The target is an ASCH domain-containing protein from Marinomonas, possibly a single domain of the full protein.

Target sequence: MKLYRGVKTIPLDEVQENTYLKLPRKPLNSPQKLHEVADEWFEKTFGIRARSQTIFCTPDIKQALQFGKVVEIVPVFSDKSVCFIFSEEVHDFNEAIAEITDIEDSKKIKDWLESKNYTSLMEFSDIPHDFNGEIMLYCKLYRVIKK

The site combines helical residues, Q66, F67 and the stretch from N94 to E99, with loops around K8, L28 to P31 and I100 to E104. A 94-residue minibinder meets it mainly through its third helix, its last helix and the loop preceding that last helix.

Starting binder: SRLERVLYELLEKVFEVLGLDPELIEEYVEEMLELFEKHGEGAESKWANLSEEQLEEVIDTMAEMYDDEDYEGLAISPEGIFYPFLMVAHEVGR

Here is the predicted structure of the unmutated complex.
Amino acid sequence: MKLYRGVKTIPLDEVQENTYLKLPRKPLNSPQKLHEVADEWFEKTFGIRARSQTIFCTPDIKQALQFGKVVEIVPVFSDKSVCFIFSEEVHDFNEAIAEITDIEDSKKIKDWLESKNYTSLMEFSDIPHDFNGEIMLYCKLYRVIKK
Amino acid sequence: SRLERVLYELLEKVFEVLGLDPELIEEYVEEMLELFEKHGEGAESKWANLSEEQLEEVIDTMAEMYDDEDYEGLAISPEGIFYPFLMVAHEVGR
Repeated sequence: MKLYRGVKTIPLDEVQENTYLKLPRKPLNSPQKLHEVADEWFEKTFGIRARSQTIFCTPDIKQALQFGKVVEIVPVFSDKSVCFIFSEEVHDFNEAIAEITDIEDSKKIKDWLESKNYTSLMEFSDIPHDFNGEIMLYCKLYRVIKK
Repeated sequence: SRLERVLYELLEKVFEVLGLDPELIEEYVEEMLELFEKHGEGAESKWANLSEEQLEEVIDTMAEMYDDEDYEGLAISPEGIFYPFLMVAHEVGR
């Protein structure tokens, strides 16, 4: 299994910092309330603000191609804080926008998150081999491998 | 239908901004209509009660988002346009 990300510009340097650890991601493609409630829920559940502090990637190269030029993402595994957050029931987090009838309702957002049985794994090899959805990668450093 | 018209107008503007082949618009409309049916009330509730002025604002906002070279995380696919459309429709109708 390899993890891919679609980018507008391939970075010159292979090793990249996860800059979201210092400057958390703002919710450009998600309603603000959904972003905030989900981030807090992930922090309470797994200790990580998964919407604001992670690198979004996928084992599905077709999903990555929709966002731009495809690169492979490899976390630097000497970092013991590396972790993979995903749900086998969610291919794209933005499915929440279409599935929740009132996306300003914190309880409905939390109920949706709980219903999806999100998982946090520290070992890349423990991710199901047939998983094909979005993975929220928590890391300090990662490598970008050009395709 | 009203939804079909809105989707054609949306995709004409977004495709123009992105420089995409307008012959793909019909395929995108068909796939997006399937997404609206799949998600039922969750999708319908975001846009169906908007006025024509509000829908025009949604379409213009979407075109601006796709025209912004610094706007990250926008996917170019029927699904990739569908979710931002629902998000913007929600924000306009708030």

All structures and changes in binding described here come from computation, and none has been checked by experiment. Each candidate is built on the reference, the best design up to that point, and compared with it.

The first candidate carries Y83L and R94K, and its binding is expected to increase relative to the starting design. In the binder's last helix, Y83 lies against the target's N94, E95 and A98; the leucine keeps N94 and E95 but trades A98 for D92. At the binder's tip, K94 preserves the arginine's salt bridge to target E104. The smaller side chain at 83 may seat the helix more comfortably, though the two effects cannot be separated. Both replacements enter the reference.

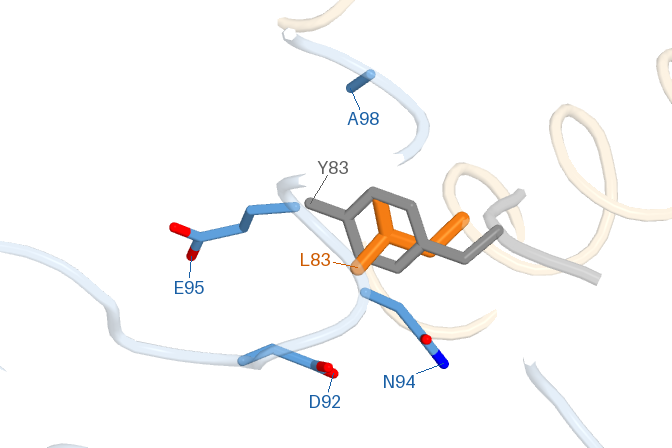
Y83L beside target D92, N94, E95 and A98, with the old side chain gray, the new one orange and target residues blue. Throughout, dashed lines are the polar contacts of just the one model drawn; a bond that most other predictions lack is treated as absent in the text.

Compared with that reference, the binder carrying G42A and M87F shows a predicted gain in affinity. G42, in the third helix, only skims the target's 97 to 101 segment, whereas alanine rests a methyl group on E99. F87 keeps the methionine's contacts with target N29, S30 and P31, giving up I97. Alanine generally steadies a helix, and aromatic rings sit well against proline, so either could contribute. Both are carried forward.

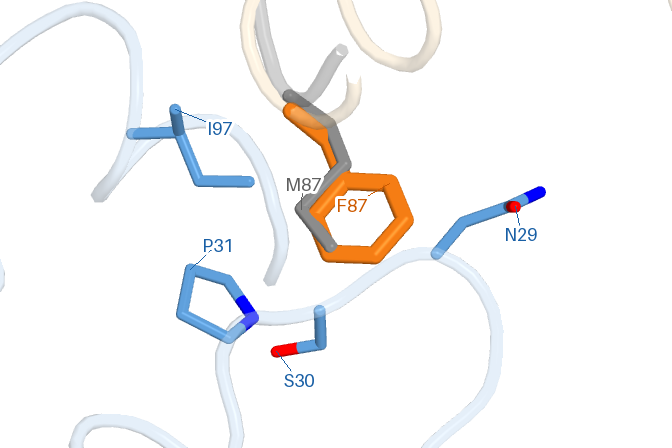
M87F with target N29, S30, P31 and I97.

The candidate with F87H and H90K is predicted to be a far worse binder than the reference. Binder F87 covers target N29 to P31, while H90 lies against P31, I103 and E104 and hydrogen-bonds to that glutamate. The variant cannot be placed reliably, so its contacts are unknown. Lysine might complement E104, but the pair probably sacrifices useful ring packing around P31.

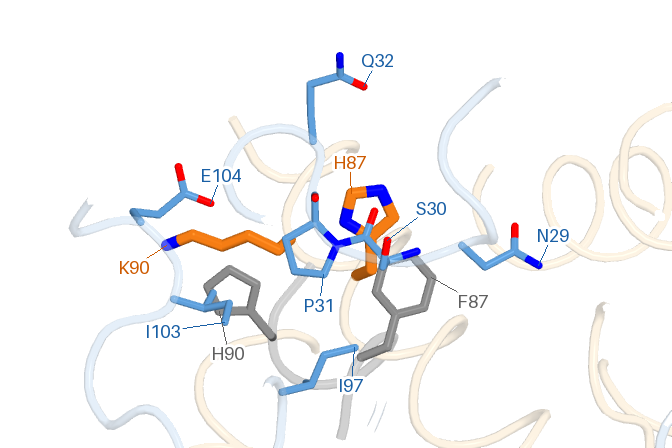
F87H and H90K near target N29 to Q32, I97, I103 and E104.

When L74V and L86Y are introduced, predicted binding declines sharply. In the reference, the binder's loop residue L74 touches target F67, and L86 in the last helix sits on I97 and A98. No dependable complex emerges. Valine shortens the loop's reach, and tyrosine may be too bulky for the hydrophobic patch, but either could be responsible.

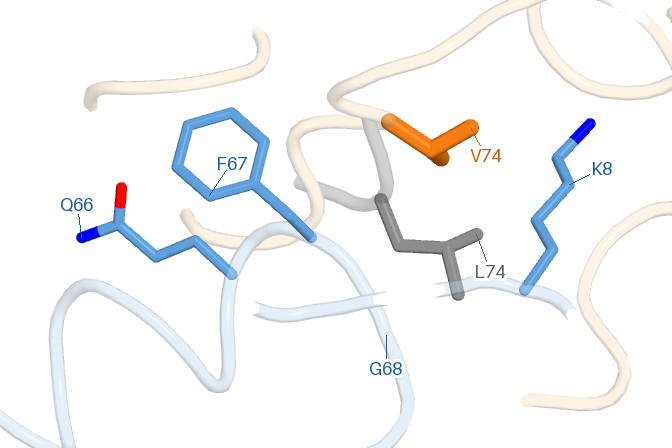
L74V near target K8, Q66, F67 and G68.

With G73Y and F87N, binding is expected to decrease. Binder G73 has no persistent contact; the tyrosine hydrogen-bonds to target Y20, leans on L28 and bonds to N29 through its backbone. N87 touches target S30, P31 and I97 but leaves N29. The added loop contacts may fail to repay the exchange of a broad nonpolar ring for a small amide, or losing glycine may carry its own cost.

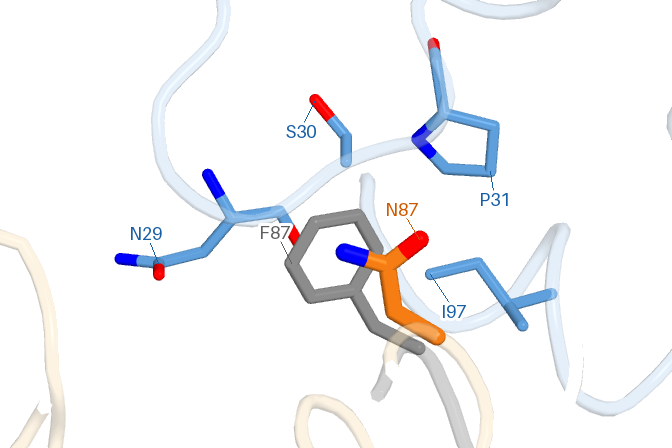
F87N with target N29, S30, P31 and I97.

The binder carrying A42F and G73L shows a large predicted loss of affinity. Its A42 had rested on target E99 and its G73 was essentially free, and the variant has no trustworthy placement. Since even glycine at 42 grazes the target, a phenyl ring there plausibly lacks room, although the leucine may also disturb the loop.

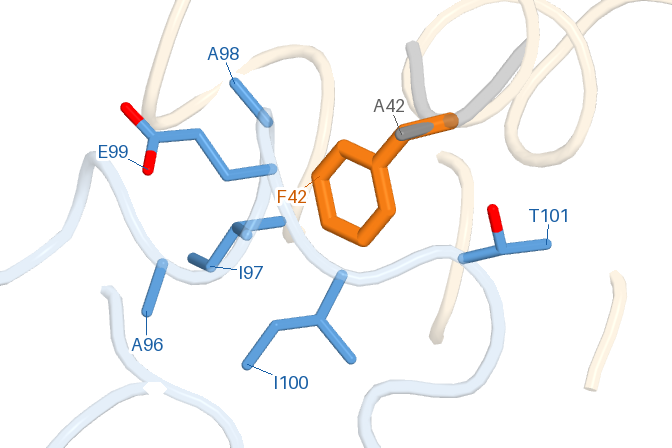
A42F near target A96 to T101, with the variant laid onto the earlier design's pose.

The E79K candidate is modelled as a better binder than the reference. E79, early in the binder's last helix, makes no lasting contact, while lysine lies along target E95 and forms a salt bridge with it. The nearby loop also engages, with binder G73 bonding to N29 through its backbone and A75 settling on Q66 and F67. This replacement stands alone, so the gain is its own, most likely because a complementary charge now faces an acidic patch. It joins the reference.

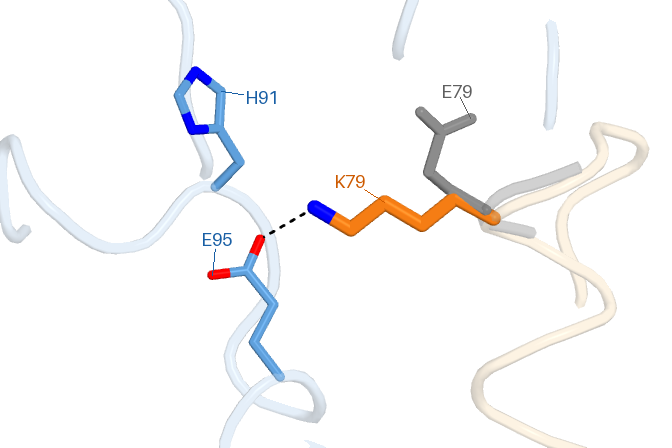
E79K beside target H91 and E95.

When A75L and F82K go in, predicted binding falls steeply. Binder A75 fits against target Q66 and F67, and F82 covers A98. The model finds no convincing arrangement for the variant. Leucine could crowd a spot that a methyl group fills, and lysine puts a charge where a ring met a nonpolar surface.

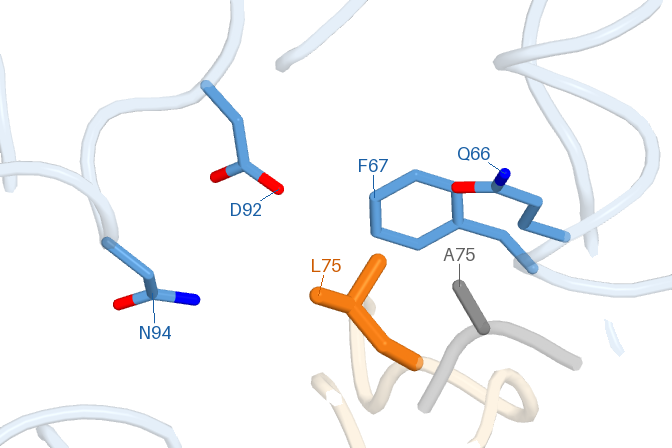
A75L near target Q66, F67, D92 and N94.

With E69G and E91R, binding is expected to drop far below the reference. Binder E69 only brushes target K8, and the glycine gains a backbone hydrogen bond to it. R91 removes a like-charge approach to target E104 but finds no stable partner. Elsewhere, binder E72 gains salt bridges to R5 and R25, while Y71 loses its hydrogen bond to N29 and H90 comes off P31. Those losses may matter, but the contacts do not clearly explain so large a fall.

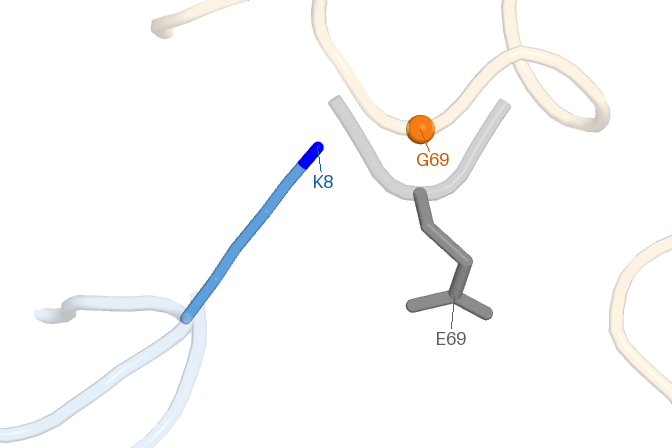
E69G beside target K8.

The binder carrying I76E alone shows a large predicted loss of affinity. I76, in the loop, makes a main-chain hydrogen bond with the backbone of target Q66; the glutamate holds no regular contact. Binder G73 also lets go of N29, and A75 of Q66 and F67. The isoleucine side chain therefore seems to shape the loop so that its backbone and neighbours can reach the target.

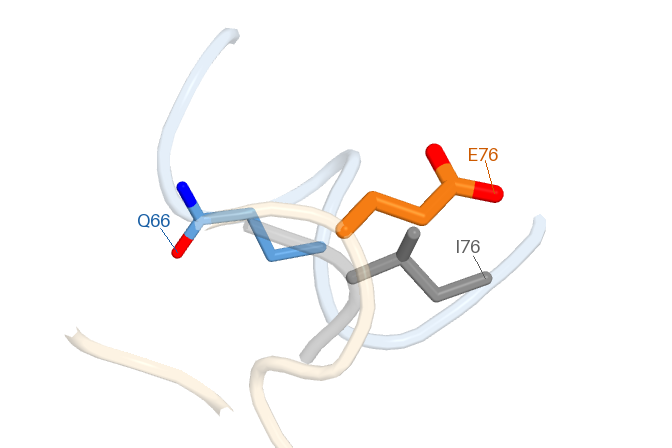
I76E beside target Q66.

The candidate combining A42E and E72M is predicted to bind far worse than the reference. Binder E42 extends the alanine's contact with target E99 to I100 and T101, while M72, like the glutamate before it, scarcely reaches L28 and N29. A carboxylate pressed against E99 probably brings repulsion and a desolvation cost, though the methionine's share is unknown.

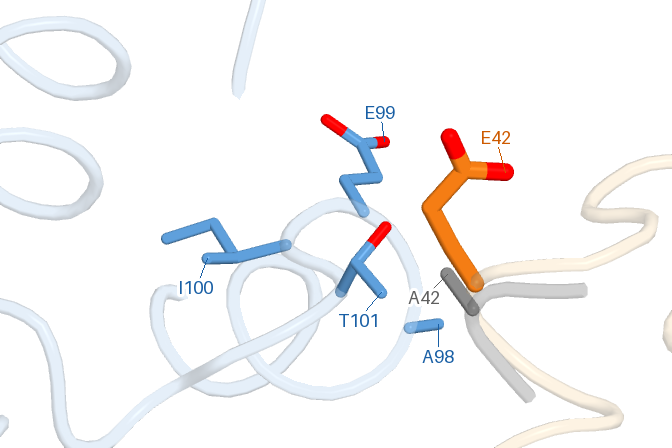
A42E with target A98, E99, I100 and T101.

When L86N and F87L are introduced, modelled binding weakens greatly. These binder neighbours span target I97, A98 and N29 to P31 in the reference, and the variant yields no credible complex. A polar residue at 86 and a smaller one at 87 would plausibly erode the helix's hydrophobic face.

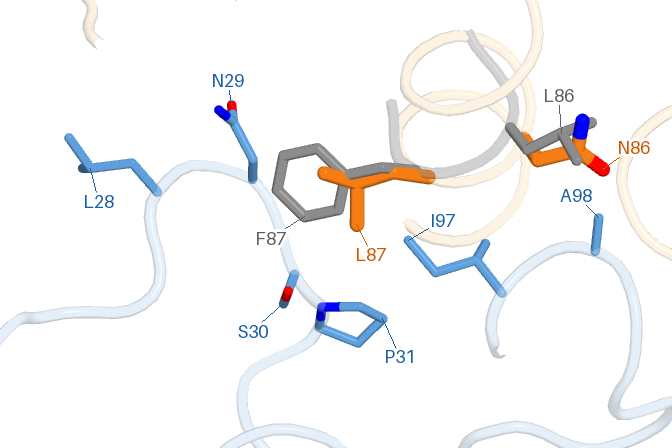
L86N and F87L near target L28 to P31, I97 and A98.

With M65E alone, binding is expected to decrease steeply. M65, in the binder's fourth helix, has only glancing contact with target N29, and the variant's position is uncertain. So slight a contact does not explain the result; the methionine may support the binder's own fold.

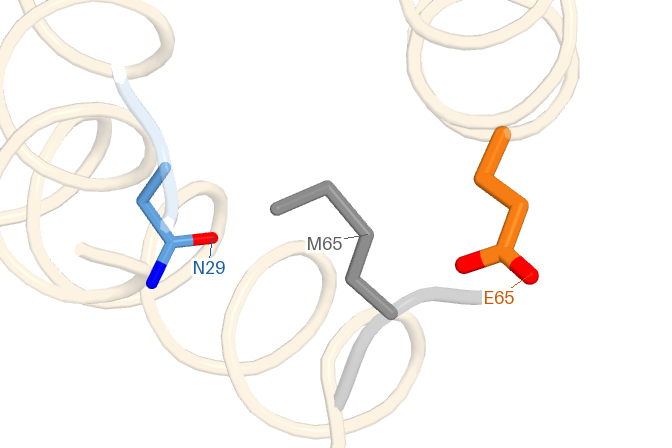
M65E near target N29, with the variant laid onto the earlier design's pose.

The binder carrying A75V and I76S shows a large predicted loss of affinity. Its A75 no longer has a counterpart on target Q66 and F67, since valine makes no sustained contact, and S76 lacks the backbone bond to Q66. The binder shifts, with K46 losing its bond to target T101 and Y71 its bond to K8. This again suggests a loop that depends on precise side-chain fit.

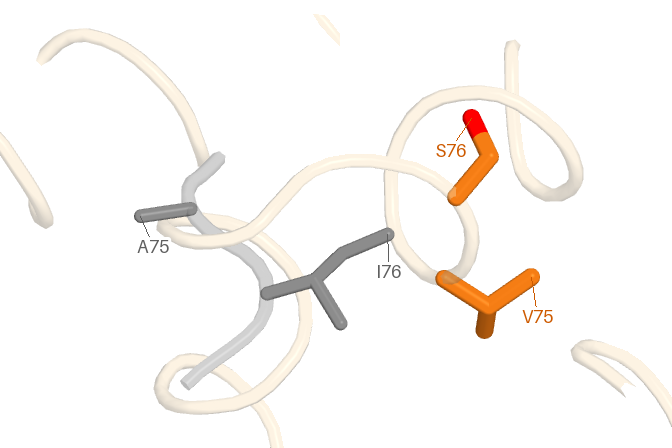
A75V and I76S, with the old binder laid onto the new pose and no target residue close enough to draw.

The candidate with A42M and L74F is predicted to be a far worse binder than the reference. Binder M42 touches target A98 instead of E99. L74 by now only grazes N29, Q66 and F67, whereas phenylalanine reaches across N29, S30, N94 and I97. Meanwhile binder K46 loses its hydrogen bonds to the backbone of I97 and I100. The added bulk may displace the third helix, at a cost the new packing cannot cover.

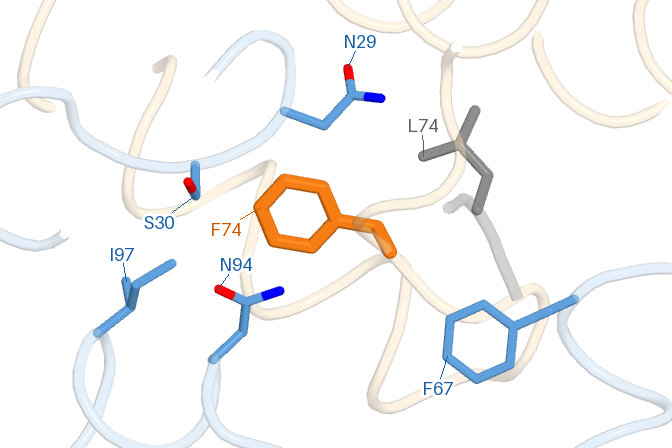
L74F with target N29, S30, F67, N94 and I97.

The best design overall is thus the E79K candidate, which carries G42A, E79K, Y83L, M87F and R94K. It is predicted to bind far better than the start, with a confidently modelled interface.

Final binder: SRLERVLYELLEKVFEVLGLDPELIEEYVEEMLELFEKHGEAAESKWANLSEEQLEEVIDTMAEMYDDEDYEGLAISPKGIFLPFLFVAHEVGK

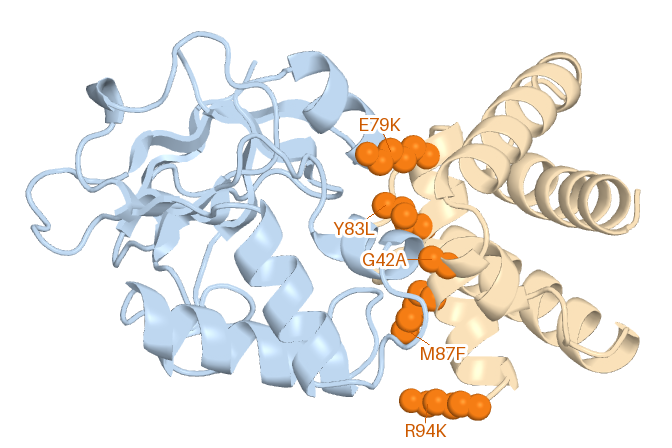
The final complex, with the target pale blue, the binder pale orange and side chains that differ from the start as orange spheres.

For this target, the predictions favor a hydrophobic face on the binder's last helix: F82 and L86 over target I97 and A98, L83 against D92, N94 and E95, and an aromatic ring at 87 on N29 to P31. Around that face they favor partners for the target's acids, with K79 for E95, the best-isolated gain, and H90 and K94 for E104. The third helix appears to need a small residue at 42, with K46 bonding to the target backbone at I97, I100 and T101. The loop does best with Y71 at target K8 and N29, glycine at 73, leucine at 74, alanine at 75 and isoleucine at 76, whose backbone pairs with Q66. The clearest things to avoid are acidic residues at binder positions 65 and 76. Bulk at 42 or 73 to 75, and polar residues at 82, 86 or 87, also look unfavorable, though that evidence comes from paired replacements.